The target is a peptidylprolyl isomerase from Polyangiaceae.

Target sequence: MRLRLLANIIVPLVATGCCNAGSDPSQSAQPSTSAAPPAASAAPSAAETPAPAPTAERQIAGAAHILITWKGAERAPKTVTRSKEDAKKRAEEVLKQVKDGKATFEELVAKYTDDEISKAANGALGNFERNAMPPAFADATFAMEVGKTSDIVETPQGFHIIKRTR

Starting minibinder sequence: QSLLEFINSIYNNFTYVIRQYLPDKEEKEKLREIADESVLELKKSKPESYEEAVELMLARFEELSKYVDPEKYKKAMEKFLDIVEENQ

This is the structural model for those sequences.
């Protein structure tokens, strides 16, 4: 009921319910002699991004992360002024503390993360399909066992230390 | 998963939809910035249920529809809703 009904308020009617007309069977059941309408008037203008593989075998993961970014990285907060080189050194310091076990992952999120959206949830990003994350992030997450923490992973947004939670 | 984690999941899946179905890089960055603000405002409103969180996010996402091609927006929203239902 709930999500689909809410969508009807926001998305104009997209019901493609294939309705058979009920009572008057129109029988243009000529054997189809061919004649699909000529459809190839124009290629799609841009590459529609390759559709994600929509099979029933979607893989879902959950993760938390610590983001260390630099000035000029994709979507870097305006408060971040460090260089990429300094961001890498800072990420290495965080990874060392993760490996030392001296601080919890959650403490390191609170102290170091530049990702304000995940900060209040101890770095948690929730659940996602592989294609919902940047490729390097997704590859690292899906390659490690649940409960493990990655080495440093670089994306256009910054350096990530990833903890797989699902 | 906690309500805050669910909100982050909604946000991350929406940014995926932006990446897959929406226009060029500058417009994607603009839409991502608006989506980030919407999530932070949603967290400030302190929704009390998963249904309320989704309702508020969908209302904000409708405001974003003016920046996209209507057909691509429709496909994007259908995919997004499928993901949200699957990730509960």

All structures and outcomes here are computed rather than measured, so every verdict on binding is a prediction.

## Trial 1: N12I+V54L

Binder N12 hydrogen-bonds to the backbone of target L125 and rests against M133, while binder V54 touches target L3. How would N12I+V54L change the interaction?

Result: It is predicted to strengthen it, and this becomes the best design so far.

The binder shifts, with I12 lying against target L125 and M133, L54 still on target L3, and binder L4 now reaching target A121. Covering a hydrophobic patch may be worth more than the lost hydrogen bond, though either edit could be responsible.

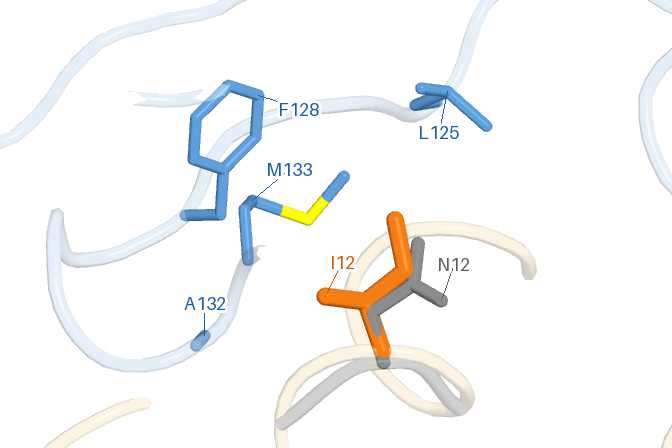
N12I near target L125, F128, A132 and M133, with the old binder overlaid on the new pose (old side chain gray, new orange, target residues blue). Throughout, dashed lines are the polar contacts of just the one model drawn; only those that persist from model to model count as bonds in the text.

## Trial 2: R19L+E51Q+I83K

Binder R19 grazes target A132, E51 leans on target L6, and I83 just reaches target E129. Would R19L+E51Q+I83K bind better or worse than the best design so far?

Result: Far worse in the prediction, so the edits are dropped.

The variant has no reliably placed complex, and the modest contacts of the old residues don't explain so large a loss.

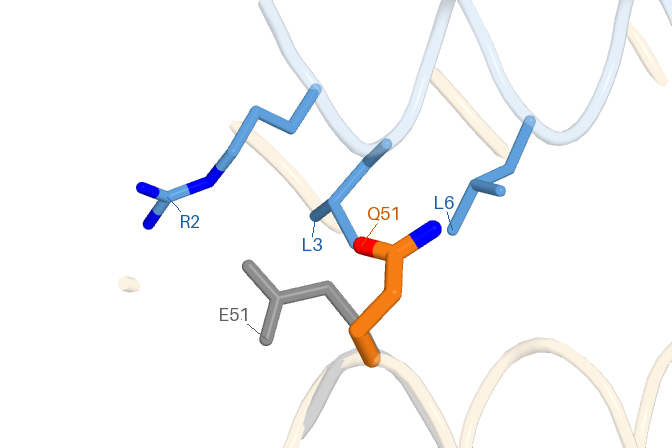
E51Q overlaid on the earlier pose, beside target R2, L3 and L6.

## Trial 3: E71R+M77V+E86Q

On the binder's fourth helix, E71 has no lasting target contact, M77 meets target V11, and E86 brushes target R58 and I60. Is binding enhanced by E71R+M77V+E86Q?

Result: No, predicted binding is essentially unaltered, and the edits are not kept.

Q86 hydrogen-bonds to target R58 and R71 skims target C19, but V77 loses touch and binder L58 leaves target A7. These gains and losses may cancel.

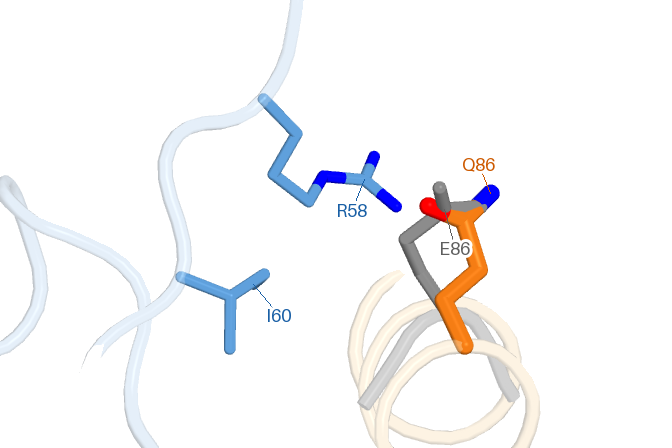
E86Q beside target R58 and I60.

## Trial 4: N13R+E78L

N13, on the binder's first helix, hydrogen-bonds to the backbone of target N127, and binder E78 lightly touches target R4. Is there any binding benefit from N13R+E78L?

Result: None. The pair is a predicted liability and is discarded.

R13 keeps the backbone bond and adds a salt bridge to target E129. However, the pose moves, and the losses include binder S9's bond to target N127 and binder E85's salt bridge to target R4. Making room for arginine may cost more than its new charge pair returns.

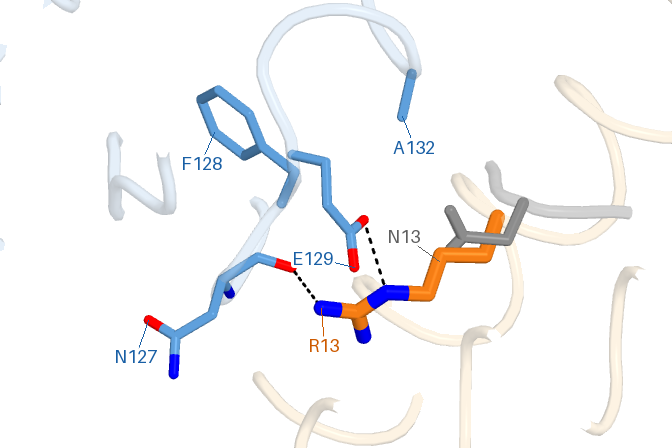
N13R with target N127, F128, E129 and A132.

## Trial 5: N8V+E62L+E85R

Binder N8 hydrogen-bonds to the backbone of target A124 and sits against L125. Binder E85 touches target L3 and forms a salt bridge with R4, while binder E62 has no regular partner. Does N8V+E62L+E85R do anything to binding at all?

Result: Yes, it greatly weakens predicted binding, and the edits are set aside.

No dependable pose emerges. Valine's side chain cannot supply asparagine's hydrogen bond, and R85 would put a positive charge beside target R4, so either could contribute.

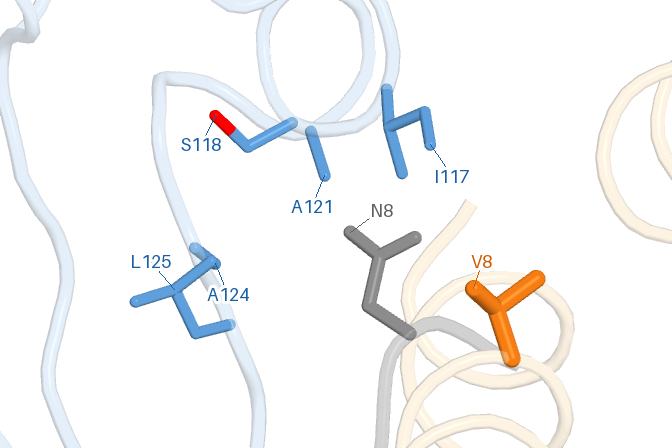
N8V overlaid on the earlier pose, with target I117, S118, A121, A124 and L125.

## Trial 6: L4Q+N13D

Binder L4 rests on target A121, and N13 bonds to the backbone of target N127. What does L4Q+N13D do to binding?

Result: It sharply weakens modelled binding, so neither edit stays.

The binder's placement becomes uncertain. Unlike asparagine, aspartate has no side-chain hydrogen bond donor, and it would bring negative charge near target E129. That is a plausible cause, though L4Q may share the blame.

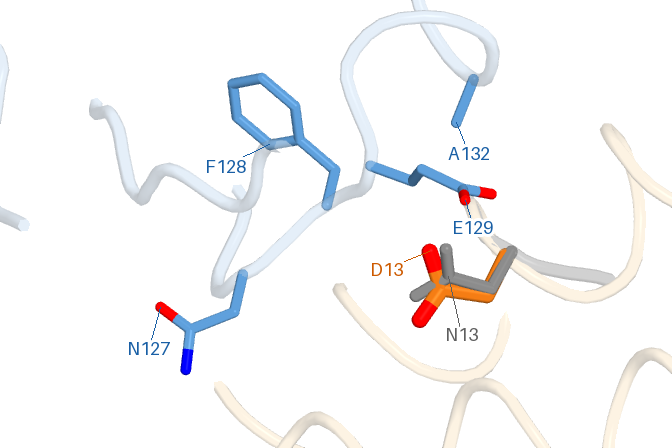
N13D overlaid on the earlier pose, with target N127, F128, E129 and A132.

## Trial 7: I12R+R32L+E85A

Binder I12 covers target L125 and M133, R32 lies against the like-charged target R75, and E85 contacts target L3 and R4. How would I12R+R32L+E85A change the interaction?

Result: It is expected to weaken it, and the best design so far stands.

R12 forms a salt bridge with target D115, and L32 touches target R75 without the repulsion. But A85 gives up the salt bridge to target R4, and in the shifted pose binder N13 loses its bond to target N127. Those losses probably outweigh the gains.

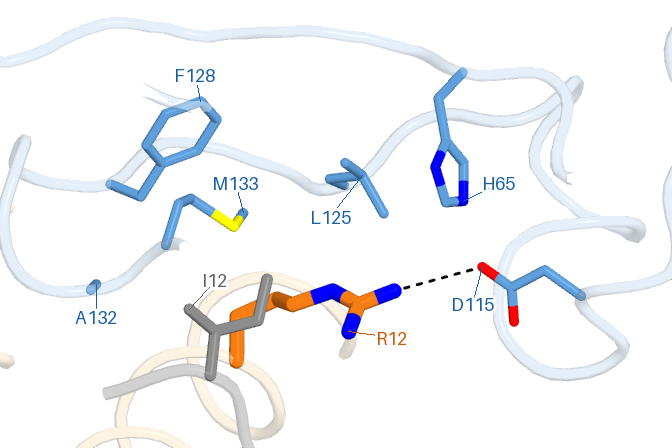
I12R among target H65, D115, L125, F128, A132 and M133.

## Trial 8: Y16L+L58I+I83M

Binder Y16 lies across target N131 and A132, L58 meets target A7 and I10, and I83 grazes target E129. Would Y16L+L58I+I83M bind better or worse than the best design so far?

Result: Much worse, by the prediction, and the edits are dropped.

There is no trustworthy pose to inspect. Leucine may fail to replace tyrosine's broad ring against the target, or isoleucine, branched close to the backbone, may fit the third helix poorly.

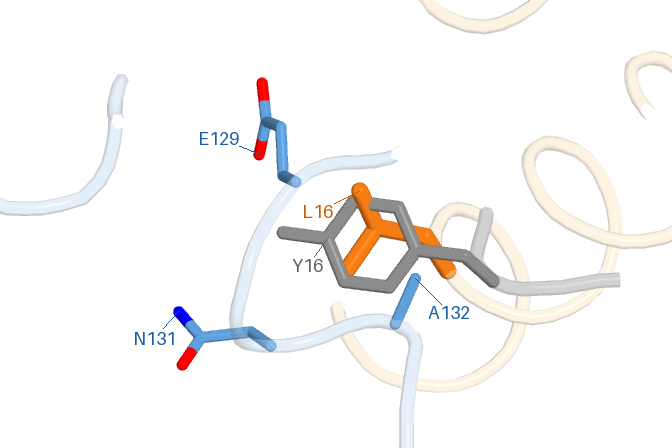
Y16L beside target E129, N131 and A132.

## Trial 9: E86F

E86, near the end of the binder's fourth helix, makes only glancing contact with target R58 and I60. Is binding enhanced by E86F?

Result: Yes, predicted binding is enhanced, and E86F is carried forward.

F86 settles against both residues. Binder D82 gains a salt bridge with target R58, although binder L58 leaves target A7. This lone edit earns the credit, probably because its ring offers a broad surface to isoleucine and to arginine's long side chain.

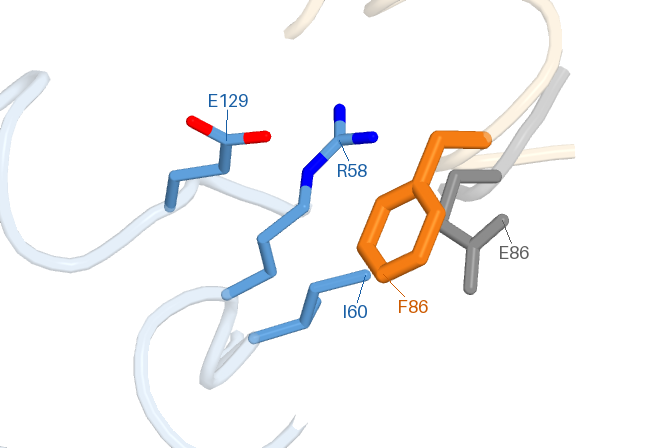
E86F with target R58, I60 and E129.

## Trial 10: S9Y+V39L+F86R

Binder S9 nestles against target G126 and N127, hydrogen-bonding to the target backbone at L125 and N127. Binder V39 touches target I117, and F86 covers target R58 and I60. Any binding benefit from S9Y+V39L+F86R?

Result: None. The set is a large predicted liability and is not kept.

The complex cannot be modelled with confidence. Tyrosine is probably too bulky where serine approaches the target strand so closely, and R86 would face another positive charge in target R58.

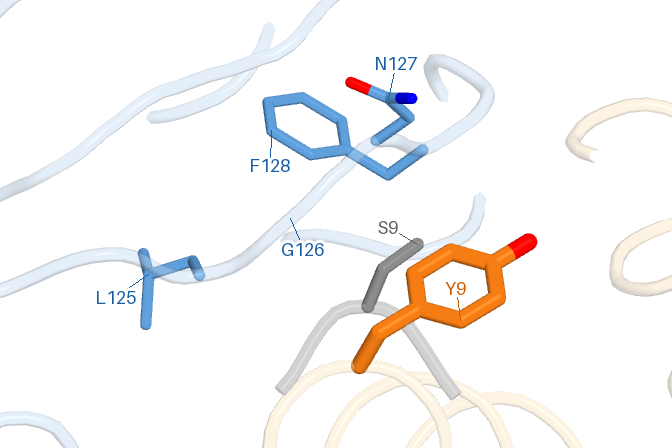
S9Y beside target L125, G126, N127 and F128.

## Trial 11: E33D+L42V+N87I

Binder N87 touches target I60, while E33 and L42, on the binder's second helix, make no persistent target contact. Does E33D+L42V+N87I do anything to binding?

Result: Yes, it strengthens predicted binding, and all three edits join the best design so far.

I87 presses against target N127 and hydrogen-bonds to it through its own backbone. As the pose shifts, binder Q1 and N13 gain bonds to the target backbone at N127 and E129, respectively, while S9 loses its bond to target L125. D33 and V42 remain out of steady contact, making N87I the likeliest contributor, though indirect effects are possible.

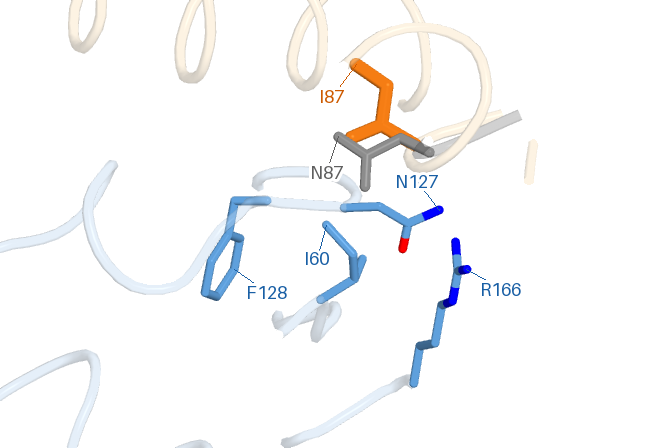
N87I near target I60, N127, F128 and R166, with the old binder overlaid on the new pose.

## Trial 12: L4K+R32I+L40R

Binder L4 now skims target A120 and A121, R32 lies against target R75, and L40 has no stable target contact. What does L4K+R32I+L40R do to binding?

Result: It weakens computed binding by a wide margin, and the variant is discarded.

K4 and R40 add no contacts, I32 hardly reaches target R75, and binder Q1 loses its bond to the backbone of target N127. R32's packing may be useful despite its charge, but these changes don't fully explain the drop.

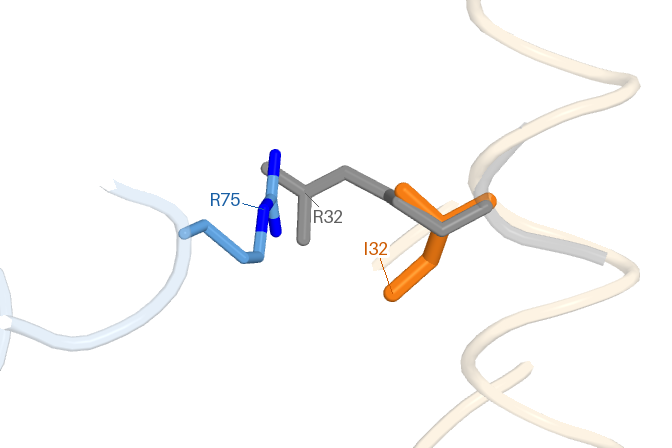
R32I near target R75, with the old binder overlaid on the new pose.

## Trial 13: I12H+E71H+I83T

Binder I12 rests on target L125, I83 brushes target R58 and E129, and E71 has no regular partner. How would I12H+E71H+I83T change the interaction?

Result: It likely wouldn't, according to the prediction, so the edits are left behind.

H12 lies against target L125 and M133, T83 hydrogen-bonds to target R58, and H71 stays unengaged. Histidine's ring may stand in for isoleucine, but the added contacts bring no clear gain.

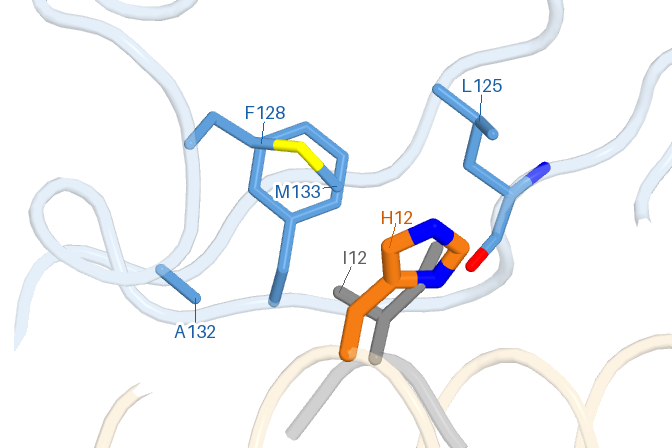
I12H with target L125, F128, A132 and M133.

## Trial 14: E51D+E52K+L54H

On the binder's third helix, E51 grazes target M1, while E52 and L54 have no lasting target contact in the current pose. Would E51D+E52K+L54H bind better or worse than the best design so far?

Result: Neither. Predicted binding is about the same, and the edits are not adopted.

D51 forms a salt bridge with target R4, and H54 hydrogen-bonds to it. Meanwhile, binder Q1 loses its bonds to target N127 and N13 leaves target F128, which may offset the gains.

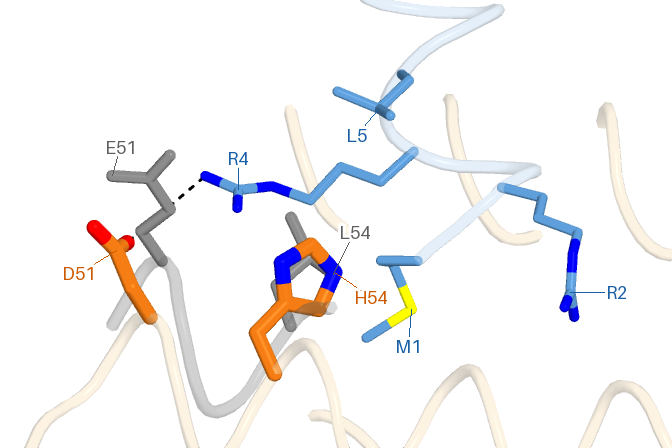
L54H and E51D with target M1, R2, R4 and L5.

## Trial 15: L4K+L40R+K43L

Binder K43 hydrogen-bonds to the backbone of target I117, L4 lightly touches target A120 and A121, and L40 lacks a steady partner. Is binding enhanced by L4K+L40R+K43L?

Result: Yes, modelled binding is enhanced, and all three edits are kept.

K4 hydrogen-bonds to the backbone of target A120 and rests on A121, while R40 and L43 only brush target I117. In the shifted pose, binder E29 pairs with target R75 and R19 bonds to the backbone of target A132, though I12 leaves target L125.

Trial 12 also makes L4K+L40R from the same design, so the difference lies in keeping R32, adding K43L, or both. Removing K43 might ease charge crowding beside R40, one helical turn away.

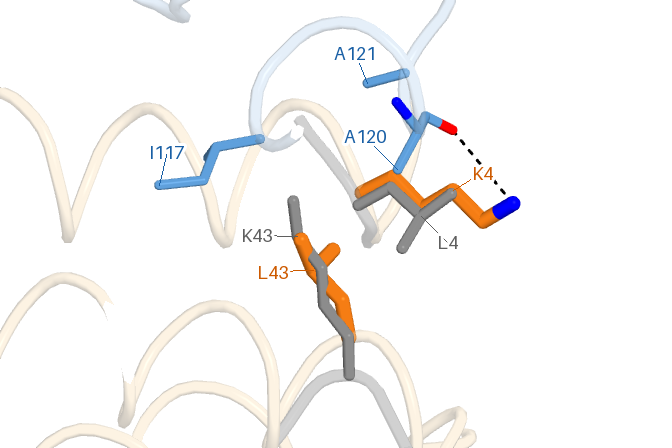
L4K and K43L with target I117, A120 and A121.

## Trial 16: K4E+L54I+L58M

Binder K4 engages target A120 and A121, L54 now sits against target L3 and L6, and L58 meets target I10. Is there any binding benefit from K4E+L54I+L58M?

Result: No predicted benefit and no harm, so the design stays as it is.

E4 loses the hydrogen bond but still touches target A121, while I54 retains target L6 and M58 target I10. Keeping most of the packing seems to be enough.

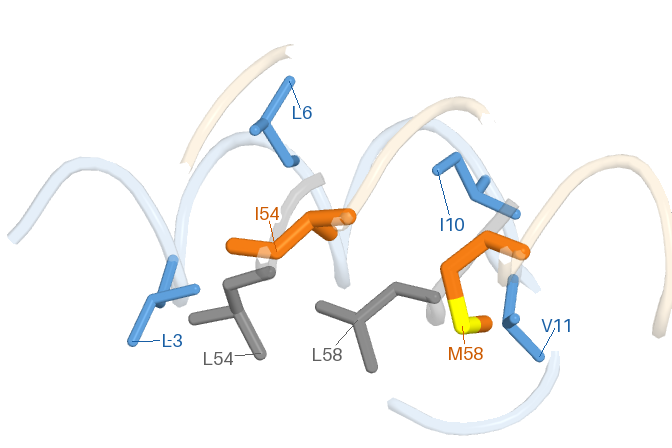
L54I and L58M with target L3, L6, I10 and V11.

## What this target wants

The overall best design comes from trial 15 and carries L4K+N12I+E33D+L40R+L42V+K43L+V54L+E86F+N87I. It is predicted to bind far better than the start, with a confidently modelled interface.

Final sequence: QSLKEFINSIYINFTYVIRQYLPDKEEKEKLRDIADESVREVLKSKPESYEEALELMLARFEELSKYVDPEKYKKAMEKFLDIVEFIQ

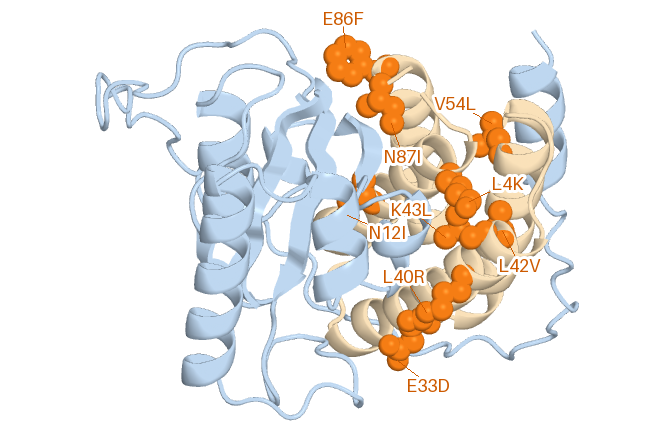
The whole final complex, with the target pale blue, the binder pale orange and side chains that differ from the start as orange spheres.

The predictions favor a first helix that presents compact polar side chains to the target backbone from A124 to N127. Binder N8, S9 and N13 do this, and every variant that replaces one fares worse, though always alongside other edits. Next to them, an uncharged packing residue at binder position 12 suits target M133, Y11 meets target I117, and Y16 covers target N131 and A132.

On the fourth helix, the clearest preference is for phenylalanine at 86, against target R58 and I60, flanked by D82 pairing with target R58 and I87 on target N127. On the second helix, acidic E29, D33 and D36 surround target R75. Binder positions 54 and 58 offer hydrophobic surface to target L3, L6 and I10, although 54, like position 4, tolerates several side chains.

The predictions argue against bulk at binder position 9, charge at 13, arginine at 12 or 86, and giving up N8, Y16, R32 or E85, all inferred from combined edits. They also suggest that a new salt bridge is a poor trade if it costs the bonds from S9 or N13 to the backbone of target N127.